Researcher: The target is an ATP-binding cassette domain-containing protein from Acinetobacter.

Target sequence: MTQEQQPSIQLHQLTKQFTDQVIFQQINYTWQGTGIFVSSGANGAGKSTLLQMIVGMESLTSGQIYINGHALRQELVAQQLAFVPDIMVAYRFITGREFLAFIASLRQIPMIKALELVDLFAIQTFLDIRFDAMSFGTAKKIMLISAFMSNISILIFDEPTHGLDYKSLQVFQQLLSQAAQNKLILMTCHDLHLQQQLQMKHVDLQDLIGEAA

Starting nanobody, numbered sequentially along the chain: QVQLVESGGGSVQAGGSLRLSCAASGKTSSIQETGWFRQAPGKEREGVAALIRIRNFKYYADSVKGRFTVSLDNAKNTVYLQMNSLKPEDTALYYCAATLVLDLFTDFEKKFKYWGQGTQVTVSA

Backbone model:
Amino acid sequence: MTQEQQPSIQLHQLTKQFTDQVIFQQINYTWQGTGIFVSSGANGAGKSTLLQMIVGMESLTSGQIYINGHALRQELVAQQLAFVPDIMVAYRFITGREFLAFIASLRQIPMIKALELVDLFAIQTFLDIRFDAMSFGTAKKIMLISAFMSNISILIFDEPTHGLDYKSLQVFQQLLSQAAQNKLILMTCHDLHLQQQLQMKHVDLQDLIGEAA
Amino acid sequence: QVQLVESGGGSVQAGGSLRLSCAASGKTSSIQETGWFRQAPGKEREGVAALIRIRNFKYYADSVKGRFTVSLDNAKNTVYLQMNSLKPEDTALYYCAATLVLDLFTDFEKKFKYWGQGTQVTVSA
């Protein structure tokens, strides 16, 4: 089953409309294989909406999304992909340790994998703080750890460098480069130097609109 | 498709215990997470405890850790909240809520689609 080992995200006749504004009309596109793909375009209005639809946070007007060849199922999203939002809103009253332990249990990976990454980001002393009491940067690092520790083949990041200091950005770049060797990574990122340095593959929203025609 | 009924509320002196029950009916095998919430007079509703069925994962608000325990009886399709060492601050209307999806992204309270009507817990000094 060699072809099915390649990760993929497929948009099939994807349409999204808000009231009278059509954002996407019958888009067909496939991200295939490992590497870092960055969603780009003139304005950010469609980039965030696209990621939110792929992760099941935003509904489609019509069409379908497939993850690794399987239709996106909202009840299975956490098992089909790993998503890091810009801001943690889901589990604000639990600690970072509790969140990492839950994700480790869900994905059947040893907690030591999470703790190794905690050491790499140097945030050991902040693990027992609730998300709603953390700094923005600490919360971001814990969410990134939850994605990089995982055995999921697709990682989706919404502005993952937002809130990272210089040392943490270097750790993120190392982990991202390592993950890209065997994972499909789709993200938003405004840092053009980082995009070039890591050989990110661009998906221009204008190209997606043209393909719909 | 899922209905939830809470029971076990009542009045108790500080330091006492109560056990709340959340009995589910309907498509109960599809439930992925059950949460307990509470709302004190004049305050916003807050999460108290939750149980995620996969891996039997349980988590608690700081204000109740060590005092409250959530558990599941699969045979009865019932989730329990054992509340020990109760304090007057625990006085509230307690709700159970359920979701049929394992959603790690949506605001904690908003991801729960099915809600019970609540059961009152009153803790006197």
């Amino acid at each position: 089953m060699t072809q099915e080992q390649q990760p993929s995200i497929q948009l099939h006749q994807l349409t999204k409309q808000f009231t009278d504004q059509v954002i996407f009309q019958q888009i067909n596109y496939t991200w295939q294989g490992t590497g870092i793909f960055v969603s780009s375009g003139a304005n950010g209005a469609g980039k965030s909406t696209l990621l939110q639809m792929i992760v099941g946070m935003e509904s489609l007007t019509s069409g379908q999304i497939y993850i690794n060849g399987h239709a996106l199922r909202q009840e299975l999203v956490a098992q089909q992909l790993a998503f890091v939002p810009d801001i943690m809103v889901a589990y604000r009253f639990i600690t970072g340790r509790e969140f990492l332990a839950f994700i480790a249990s869900l994905r059947q990976i040893p907690m030591i994998k999470a703790l190794e990454l905690v050491d790499l980001f140097a945030i050991q002393t902040f693990l027992d703080i609730r998300f709603d009491a953390m700094s923005f940067g600490t919360a971001k690092k814990i969410m990134l750890i939850s994605a990089f520790m995982s055995n999921i083949s697709i990682l989706i990041f919404d502005e993952p460098t937002h809130g990272l200091d210089y040392k943490s950005l270097q750790v993120f770049q190392q982990l991202l480069s390592q993950a890209a060797q065997n994972k499909l990574i789709l993200m938003t990122c405004h840092d053009l130097h980082l995009q070039q340095q890591l050989q990110m593959k661009h998906v221009d929203l204008q190209d997606l609109i043209g393909e719909a025609a | 498709q899922v209905q939830l009924v809470e029971s076990g509320g009542g009045s108790v002196q500080a330091g006492g215990s109560l056990r709340l029950s959340c009995a589910a009916s309907g498509k109960t095998s599809s439930i992925q997470e059950t949460g307990w919430f509470r709302q004190a007079p004049g305050k916003e509703r807050e999460g108290v405890a939750a149980l995620i069925r996969i891996r039997n994962f349980k988590y608690y608000a700081d204000s109740v850790k060590g005092r409250f325990t959530v558990s599941l009886d699969n045979a009865k399709n019932t989730v329990y909240l054992q509340m020990n060492s109760l304090k007057p601050e625990d006085t509230a209307l307690y709700y159970c809520a359920a979701t049929l999806v394992l959603d790690l992204f949506t605001d904690f309270e908003k991801k729960f689609k099915y809600w019970g009507q609540g059961t009152q817990v009153t803790v006197s000094a």

Modeller: All the structures and binding effects discussed here are computed predictions rather than measurements.

Researcher: The first variant is K111R, in the binder's CDR3, where lysine hydrogen-bonds to target Tyr91. What does arginine do?

Modeller: It is predicted to strengthen binding, and this variant becomes the current lead. Arg111 lies against Tyr91 and hydrogen-bonds to the backbone of target Ala90, while binder Asp107 gains contact with target Val89 and a salt bridge to Arg92. Arginine's broad, flat tip may help settle CDR3 against this target loop.

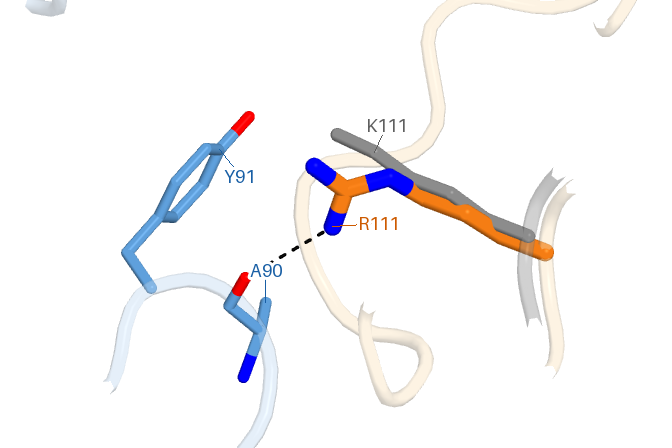
K111R beside target Ala90 and Tyr91, with the old side chain gray, the new one orange and target residues blue. The close-ups each come from a single predicted structure, whose polar contacts are dashed; the text goes by what most predictions agree on, which may be fewer bonds.

Researcher: What about L104Y/F105V in CDR3? Leu104 touches target Ala78, Tyr91, Phe102 and Leu106, and Phe105 touches target Met57, Val77 and Phe83.

Modeller: The pair is expected to hurt. Tyr104 trades target Phe102 and Leu106 for Phe83 and Ile103, and Val105 no longer reaches Val77. Binder Leu102 also leaves target Leu106. A larger, more polar residue beside a smaller one may fit this hydrophobic surface less well, though their effects cannot be separated.

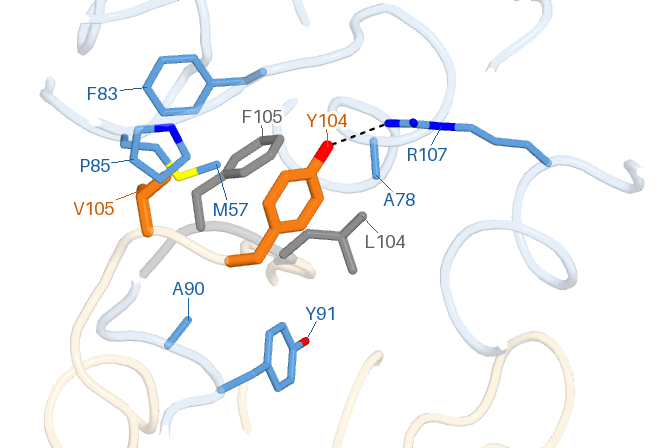
L104Y/F105V among target Met57, Ala78, Phe83 and Tyr91.

Researcher: In Y59M/F112M, Tyr59 of CDR2 rests on target Tyr91, Phe93 and Ile94, while Phe112 of CDR3 has no lasting contact. How does that compare?

Modeller: This variant is predicted to bind better, so both replacements join Arg111 in the current lead. Met59 keeps tyrosine's partners and adds target Phe102, while Met112 stays off the interface. Flexible, nonpolar methionine plausibly adapts well to this aromatic cluster, but an indirect contribution from Met112 remains possible.

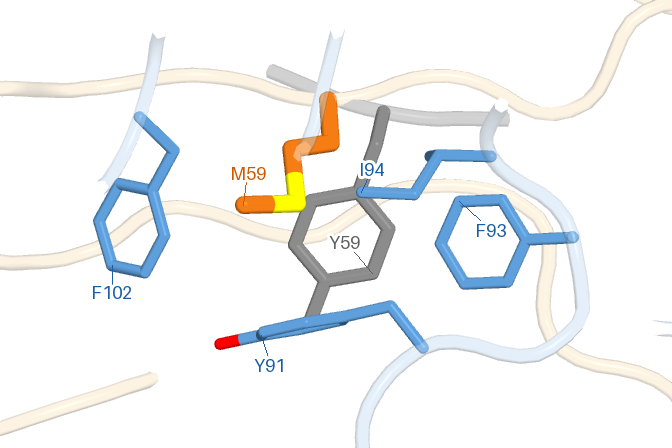
Y59M with target Tyr91, Phe93, Ile94 and Phe102.

Researcher: In the current lead, binder Arg111 leans on target Tyr91 and hydrogen-bonds to it. What happens with R111W?

Modeller: Binding is predicted to weaken. Tryptophan finds no consistent partner, and binder Leu104 loses target Leu106. The rigid ring probably cannot reproduce the reach of a long, flexible chain with a polar tip.

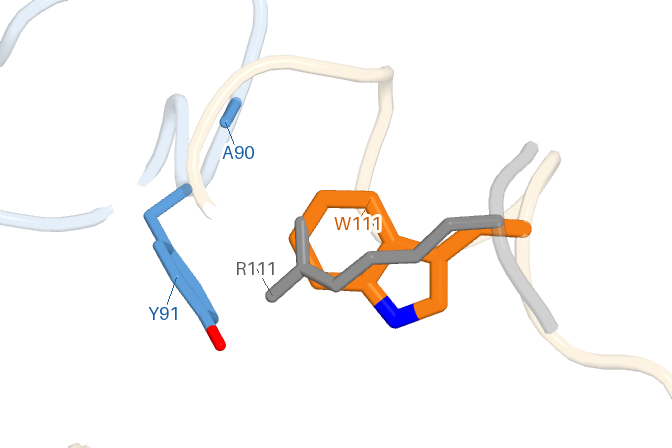
R111W near target Ala90 and Tyr91.

Researcher: And F108G? This CDR3 phenylalanine sits against target Tyr91 and Phe93, and its backbone hydrogen-bonds to that of Ala90.

Modeller: That is predicted to impair binding severely. Gly108 holds none of those contacts, not even the backbone bond. Glycine could chemically make that bond, so its loss suggests that the ring anchors the loop where the backbones can pair. Glycine's flexibility may add to the cost.

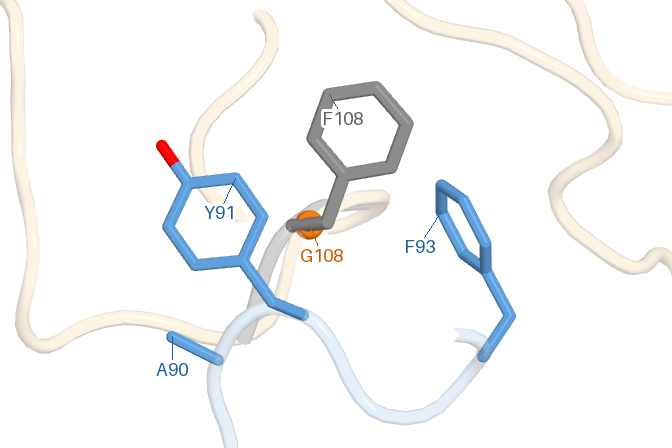
F108G facing target Ala90, Tyr91 and Phe93.

Researcher: A50D changes a CDR2 alanine that only grazes target Tyr91. Does a charge matter there?

Modeller: Predicted binding is essentially unchanged, and the current lead keeps alanine. Asp50 merely brushes target Tyr91 and Phe93, so it is probably too peripheral to gain or lose much.

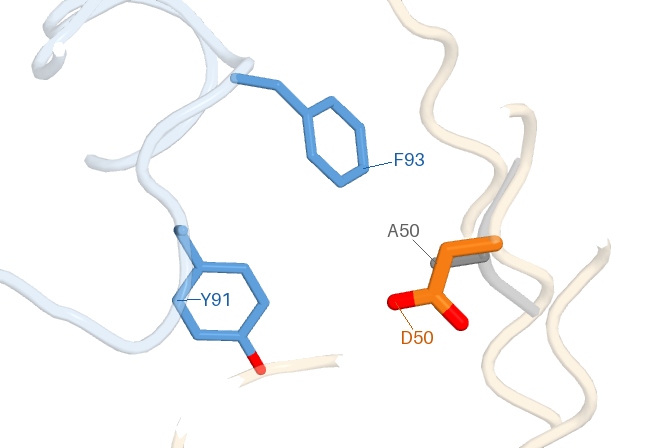
A50D near target Tyr91 and Phe93.

Researcher: Next is L102T/F108Y in CDR3. Leu102 lightly touches target Glu75, Val77, Ala78, Tyr91 and Leu106, and Phe108 holds target Ala90, Tyr91 and Phe93.

Modeller: This variant is predicted to bind worse. Tyr108 keeps the same partners and the backbone bond, while Thr102 skims target Gln74 and Ala78. The contacts do not clearly explain the loss, although added polarity near a hydrophobic surface is one possibility.

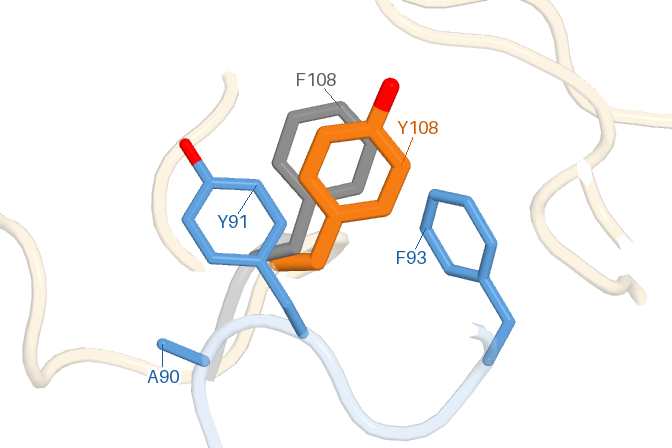
F108Y with target Ala90, Tyr91 and Phe93.

Researcher: How about V101E/D107F, also in CDR3? Val101 contacts target Gln74, and Asp107 now sits loosely by target Val89, Ala90 and Arg92.

Modeller: Together they are expected to hurt. Glu101 retains Gln74, and Phe107 settles against target Met88, Val89 and Arg92, so extra contact does not guarantee a gain. Removing an acid near Arg92, or adding one near target Glu75, could outweigh it.

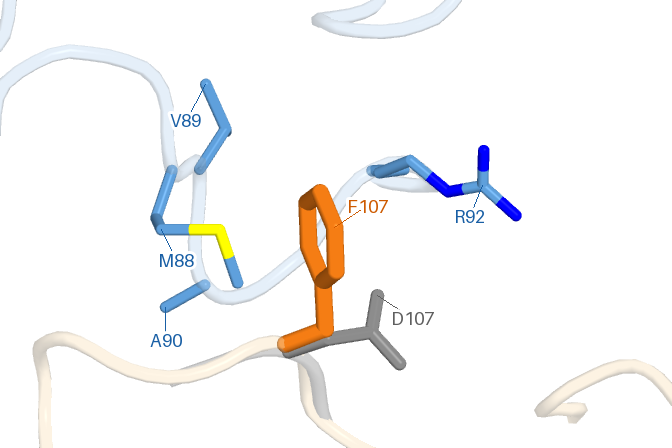
D107F beside target Met88, Val89, Ala90 and Arg92.

Researcher: D107F/R111Q replaces that same aspartate along with the binder arginine bonded to target Tyr91. What follows?

Modeller: It is predicted to weaken binding greatly. Gln111 leaves Tyr91 and only brushes target Met57, while Phe107 now lies on target Ala90, Tyr91 and Phe102. Binder Met59 loses target Tyr91 and Phe93. The new ring may intrude on the aromatic cluster just as the arginine's hold disappears.

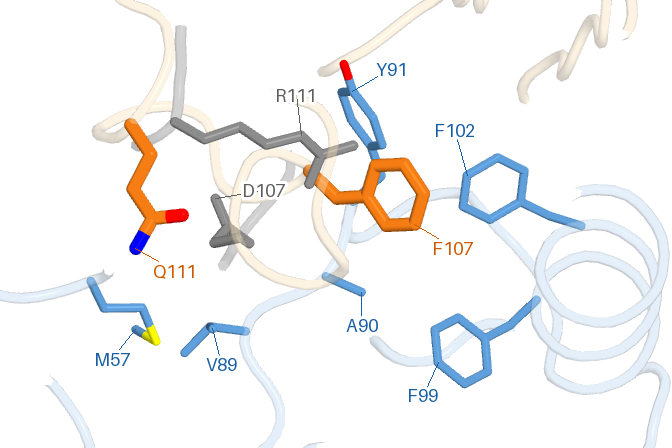
D107F/R111Q with target Met57, Ala90, Tyr91 and Phe102, the old binder overlaid on the new pose.

Researcher: Consider Q32H/F57L. Gln32 in CDR1 just reaches target Glu75, and Phe57 in CDR2 rests on Phe102 and Ser105 of a target helix.

Modeller: The combination is predicted to impair binding. His32 has no stable partner, and Leu57 moves to target Ile94 and Glu98. Despite new hydrogen bonds from the binder's backbone to target Arg130 and Tyr91, both binder positions 57 and 59 lose target Phe102. Uncovering that ring may be the cost.

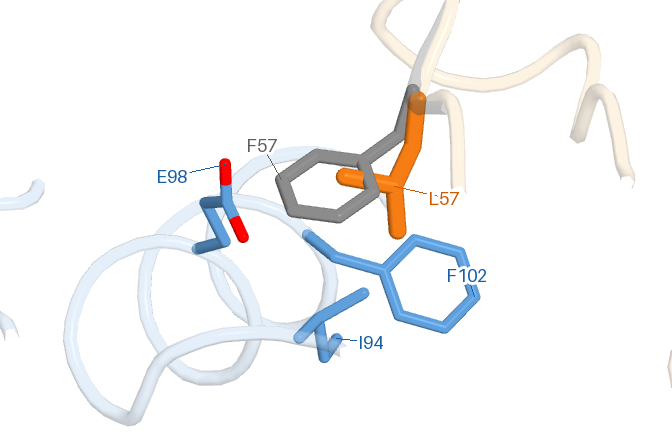
F57L with target Ile94, Glu98 and Phe102, the old binder overlaid on the new pose.

Researcher: What of I52Y/R55L in CDR2? Ile52 touches target Phe102, while Arg55 hydrogen-bonds to target Gln108 and the backbone of Ser105.

Modeller: Weaker binding is predicted. Tyr52 keeps Phe102 and adds a hydrogen bond to target Tyr91. Leu55 lies along target Phe102, Ser105 and Leu106 but cannot make arginine's bonds, and binder Ile54 loses Leu106. The new contacts may not repay the lost polar grip on the end of the helix.

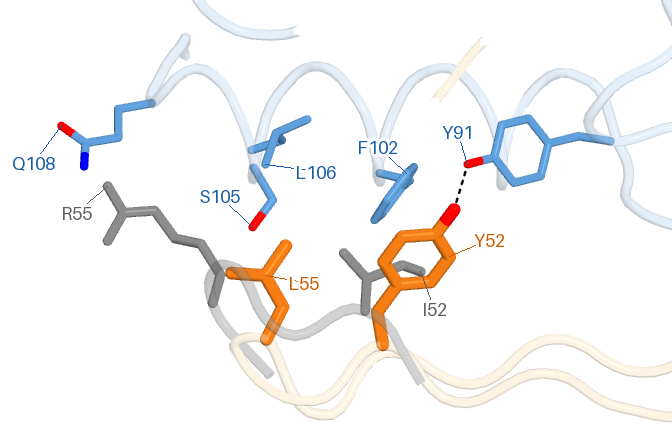
I52Y/R55L among target Tyr91, Phe102, Ser105, Leu106 and Gln108.

Researcher: Then M59E/L100K. Binder Met59 sits among target Tyr91, Phe93, Ile94 and Phe102, and Leu100 in CDR3 grazes target Glu75.

Modeller: This variant is predicted to bind far worse. Glu59 hydrogen-bonds to the Phe93 backbone and keeps Ile94, but gives up the aromatic packing. Lys100 still only grazes Glu75. The salt bridge from binder framework Lys65 to target Glu98 also breaks. A likely cause is placing negative charge in a hydrophobic patch near Glu98, though that replacement is not isolated.

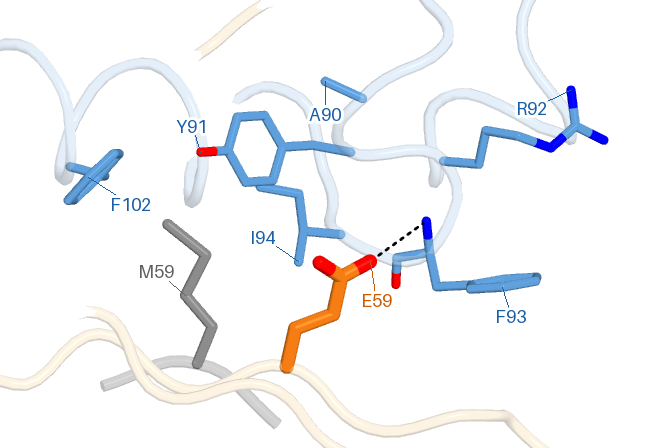
M59E with target Tyr91, Phe93, Ile94 and Phe102.

Researcher: T106R/D107L changes CDR3 neighbours with light contacts, Thr106 to target Met57 and Ala90, and Asp107 to target Val89, Ala90 and Arg92. What is expected?

Modeller: It is expected to hurt. Arg106 hardly meets Ala90, Leu107 leans on Arg92, and binder Leu104 loses target Leu106. Making the loop more positive near Arg92 may be unfavorable.

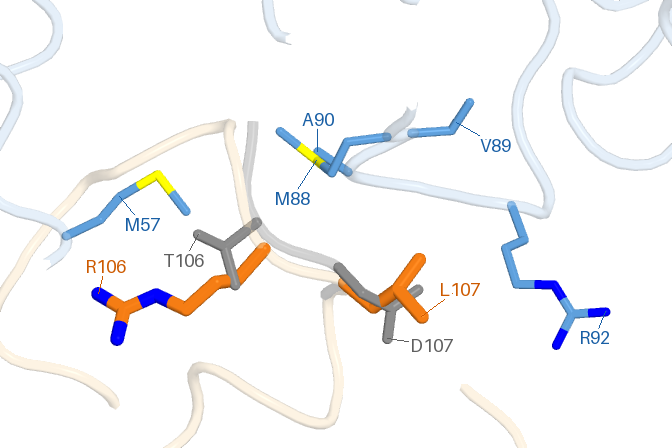
T106R/D107L near target Met57, Val89, Ala90 and Arg92.

Researcher: M59Y/R111K restores two starting residues. Binder Met59 contacts target Tyr91, Phe93, Ile94 and Phe102, and binder Arg111 bonds to Tyr91.

Modeller: It is predicted to bind worse than the current lead. Lys111 preserves arginine's contacts, but Tyr59 misses Tyr91, and binder Leu104 loses target Leu106. That hints at a better fit for methionine at 59, without excluding an effect of lysine.

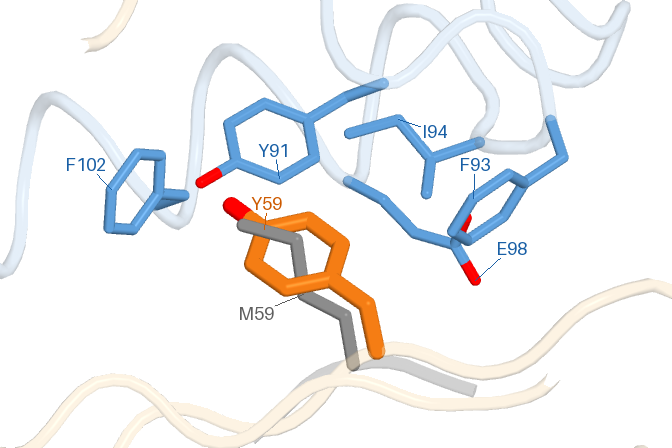
M59Y among target Tyr91, Phe93, Ile94, Glu98 and Phe102.

Researcher: And F105W/T106V? Binder Phe105 now covers target Val55, Met57, Phe83 and Pro85, while Thr106 skims target Met57 and Ala90.

Modeller: No appreciable change in binding is predicted, so neither is kept. Trp105 exchanges Val55 and Met57 for target Val77 and a hydrogen bond to the Phe83 backbone. Val106 stays marginal. The gains and losses may simply cancel.

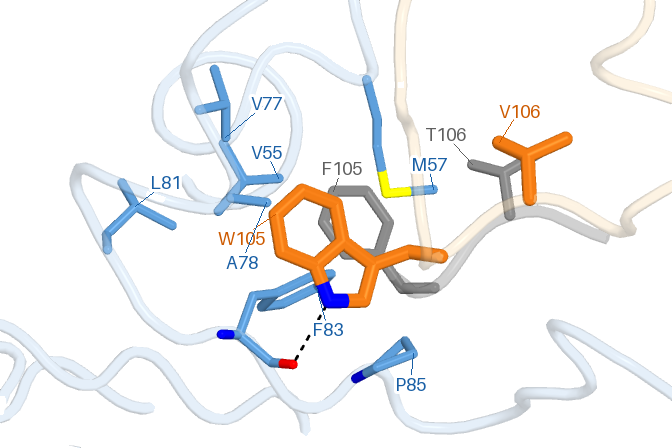
F105W/T106V with target Val55, Met57, Val77, Phe83 and Pro85.

Researcher: F105V/F108I changes that same Phe105 together with binder Phe108, which holds target Ala90, Tyr91 and Phe93. How does it fare?

Modeller: The pair is predicted to weaken binding. Val105 keeps target Met57, Phe83 and Pro85 but loses Val55. Ile108 retains only Phe93, without the backbone bond to Ala90. As with glycine, this suggests that the bond depends on a ring at 108, though the shorter valine may also contribute.

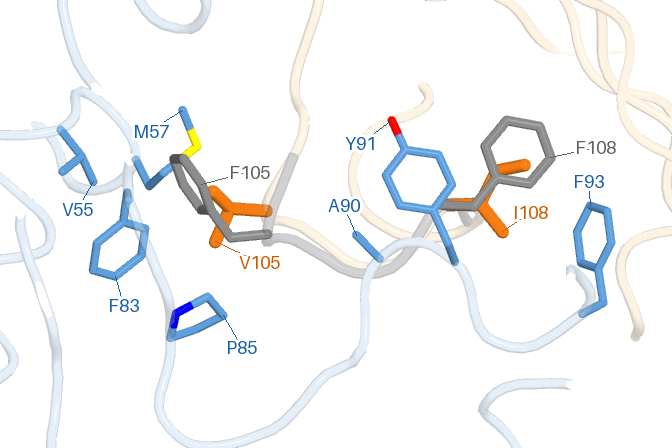
F105V/F108I with target Val55, Met57, Phe83, Ala90, Tyr91 and Phe93.

Researcher: What about F105I/R111K? Again, binder Phe105 covers target Val55, Met57, Phe83 and Pro85, and Arg111 bonds to target Tyr91.

Modeller: This is predicted to improve binding, and it becomes the current lead. Ile105 keeps Val55, Met57 and Phe83, and Lys111 both touches Tyr91 and hydrogen-bonds to it. No added contact explains the gain. Isoleucine may fit the patch more comfortably than a ring while reaching Val55, which valine misses, but the credit belongs to the pair.

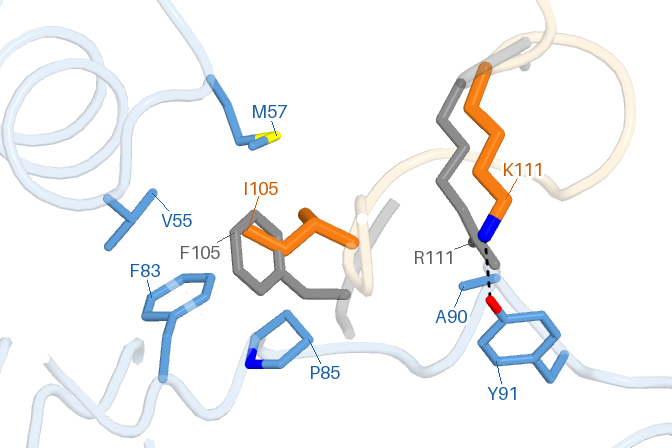
F105I/R111K with target Val55, Met57, Phe83 and Tyr91.

Researcher: In M59R/T106W, binder Met59 starts against target Tyr91, Phe93, Ile94 and Phe102, and Thr106 brushes target Met57, Val89 and Ala90. What happens?

Modeller: That is expected to hurt badly, so the current lead stands. The binder shifts on the target. Arg59 forms a salt bridge with target Glu98 but leaves Tyr91 and Phe102, and Trp106 presses on target Val55, Gly56, Met57 and Val77. CDR2 loses packing against target Ala101, Leu106 and Gln108. The new charge, the new bulk or both probably pull it off the helix.

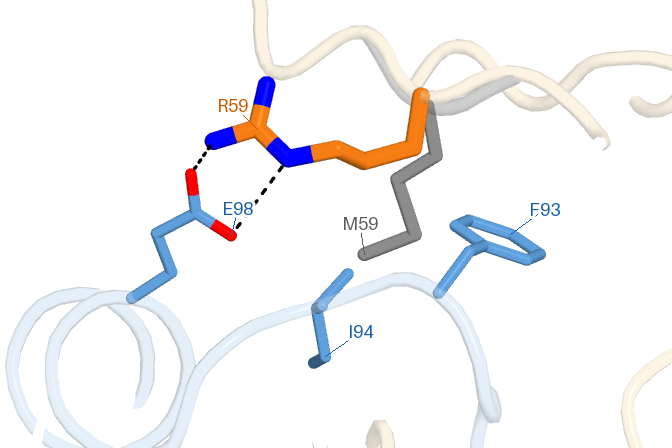
M59R with target Phe93, Ile94 and Glu98, the old binder overlaid on the new pose.

Researcher: Which design is best overall?

Modeller: The one carrying Y59M/F105I/F112M, with position 111 back at its original lysine. It is predicted to bind far better than the start, and its interface is modelled with confidence.

Final sequence: QVQLVESGGGSVQAGGSLRLSCAASGKTSSIQETGWFRQAPGKEREGVAALIRIRNFKMYADSVKGRFTVSLDNAKNTVYLQMNSLKPEDTALYYCAATLVLDLITDFEKKMKYWGQGTQVTVSA

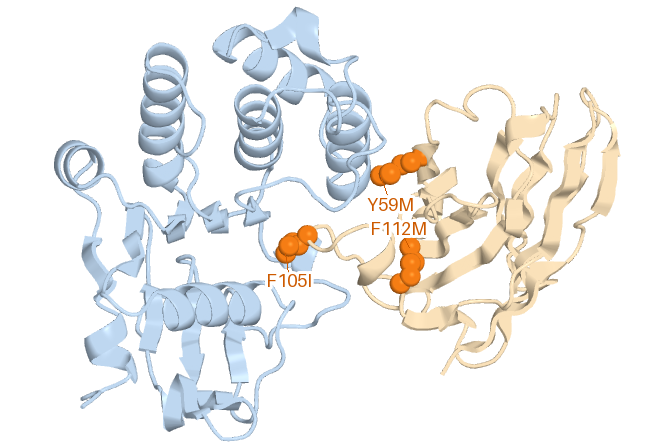
The final complex, with the target pale blue, the binder pale orange and side chains that differ from the start as orange spheres.

Researcher: So what does this target want from a binder?

Modeller: The predictions favor hydrophobic cover for target Tyr91, Phe93, Ile94 and Phe102. On the binder, that means a flexible, nonpolar methionine at 59 and a phenylalanine at 108, its backbone paired with target Ala90. Binder position 105 suits a hydrophobic residue larger than valine against target Val55, Met57 and Phe83, and position 111 suits lysine or arginine bonded to the target's Ala90–Tyr91 segment. Ile105 with Lys111 is the best combination seen.

Around these, the predictions favor keeping binder Ile52, Ile54, Phe57 and Leu104 against the target helix bearing Phe102 and Leu106, with binder Arg55 at its end. In the final model, framework Asp62 and Lys65 add salt bridges to target Arg130 and Glu98, respectively.

They disfavor glycine at binder position 108 and tryptophan at 111. With less certainty, because the replacements come in pairs, they also disfavor either charge at 59, valine at 105, glutamine at 111 and a large hydrophobic residue in place of Asp107. New contacts at the edges are not expected to repay a loosened hold on the aromatic cluster.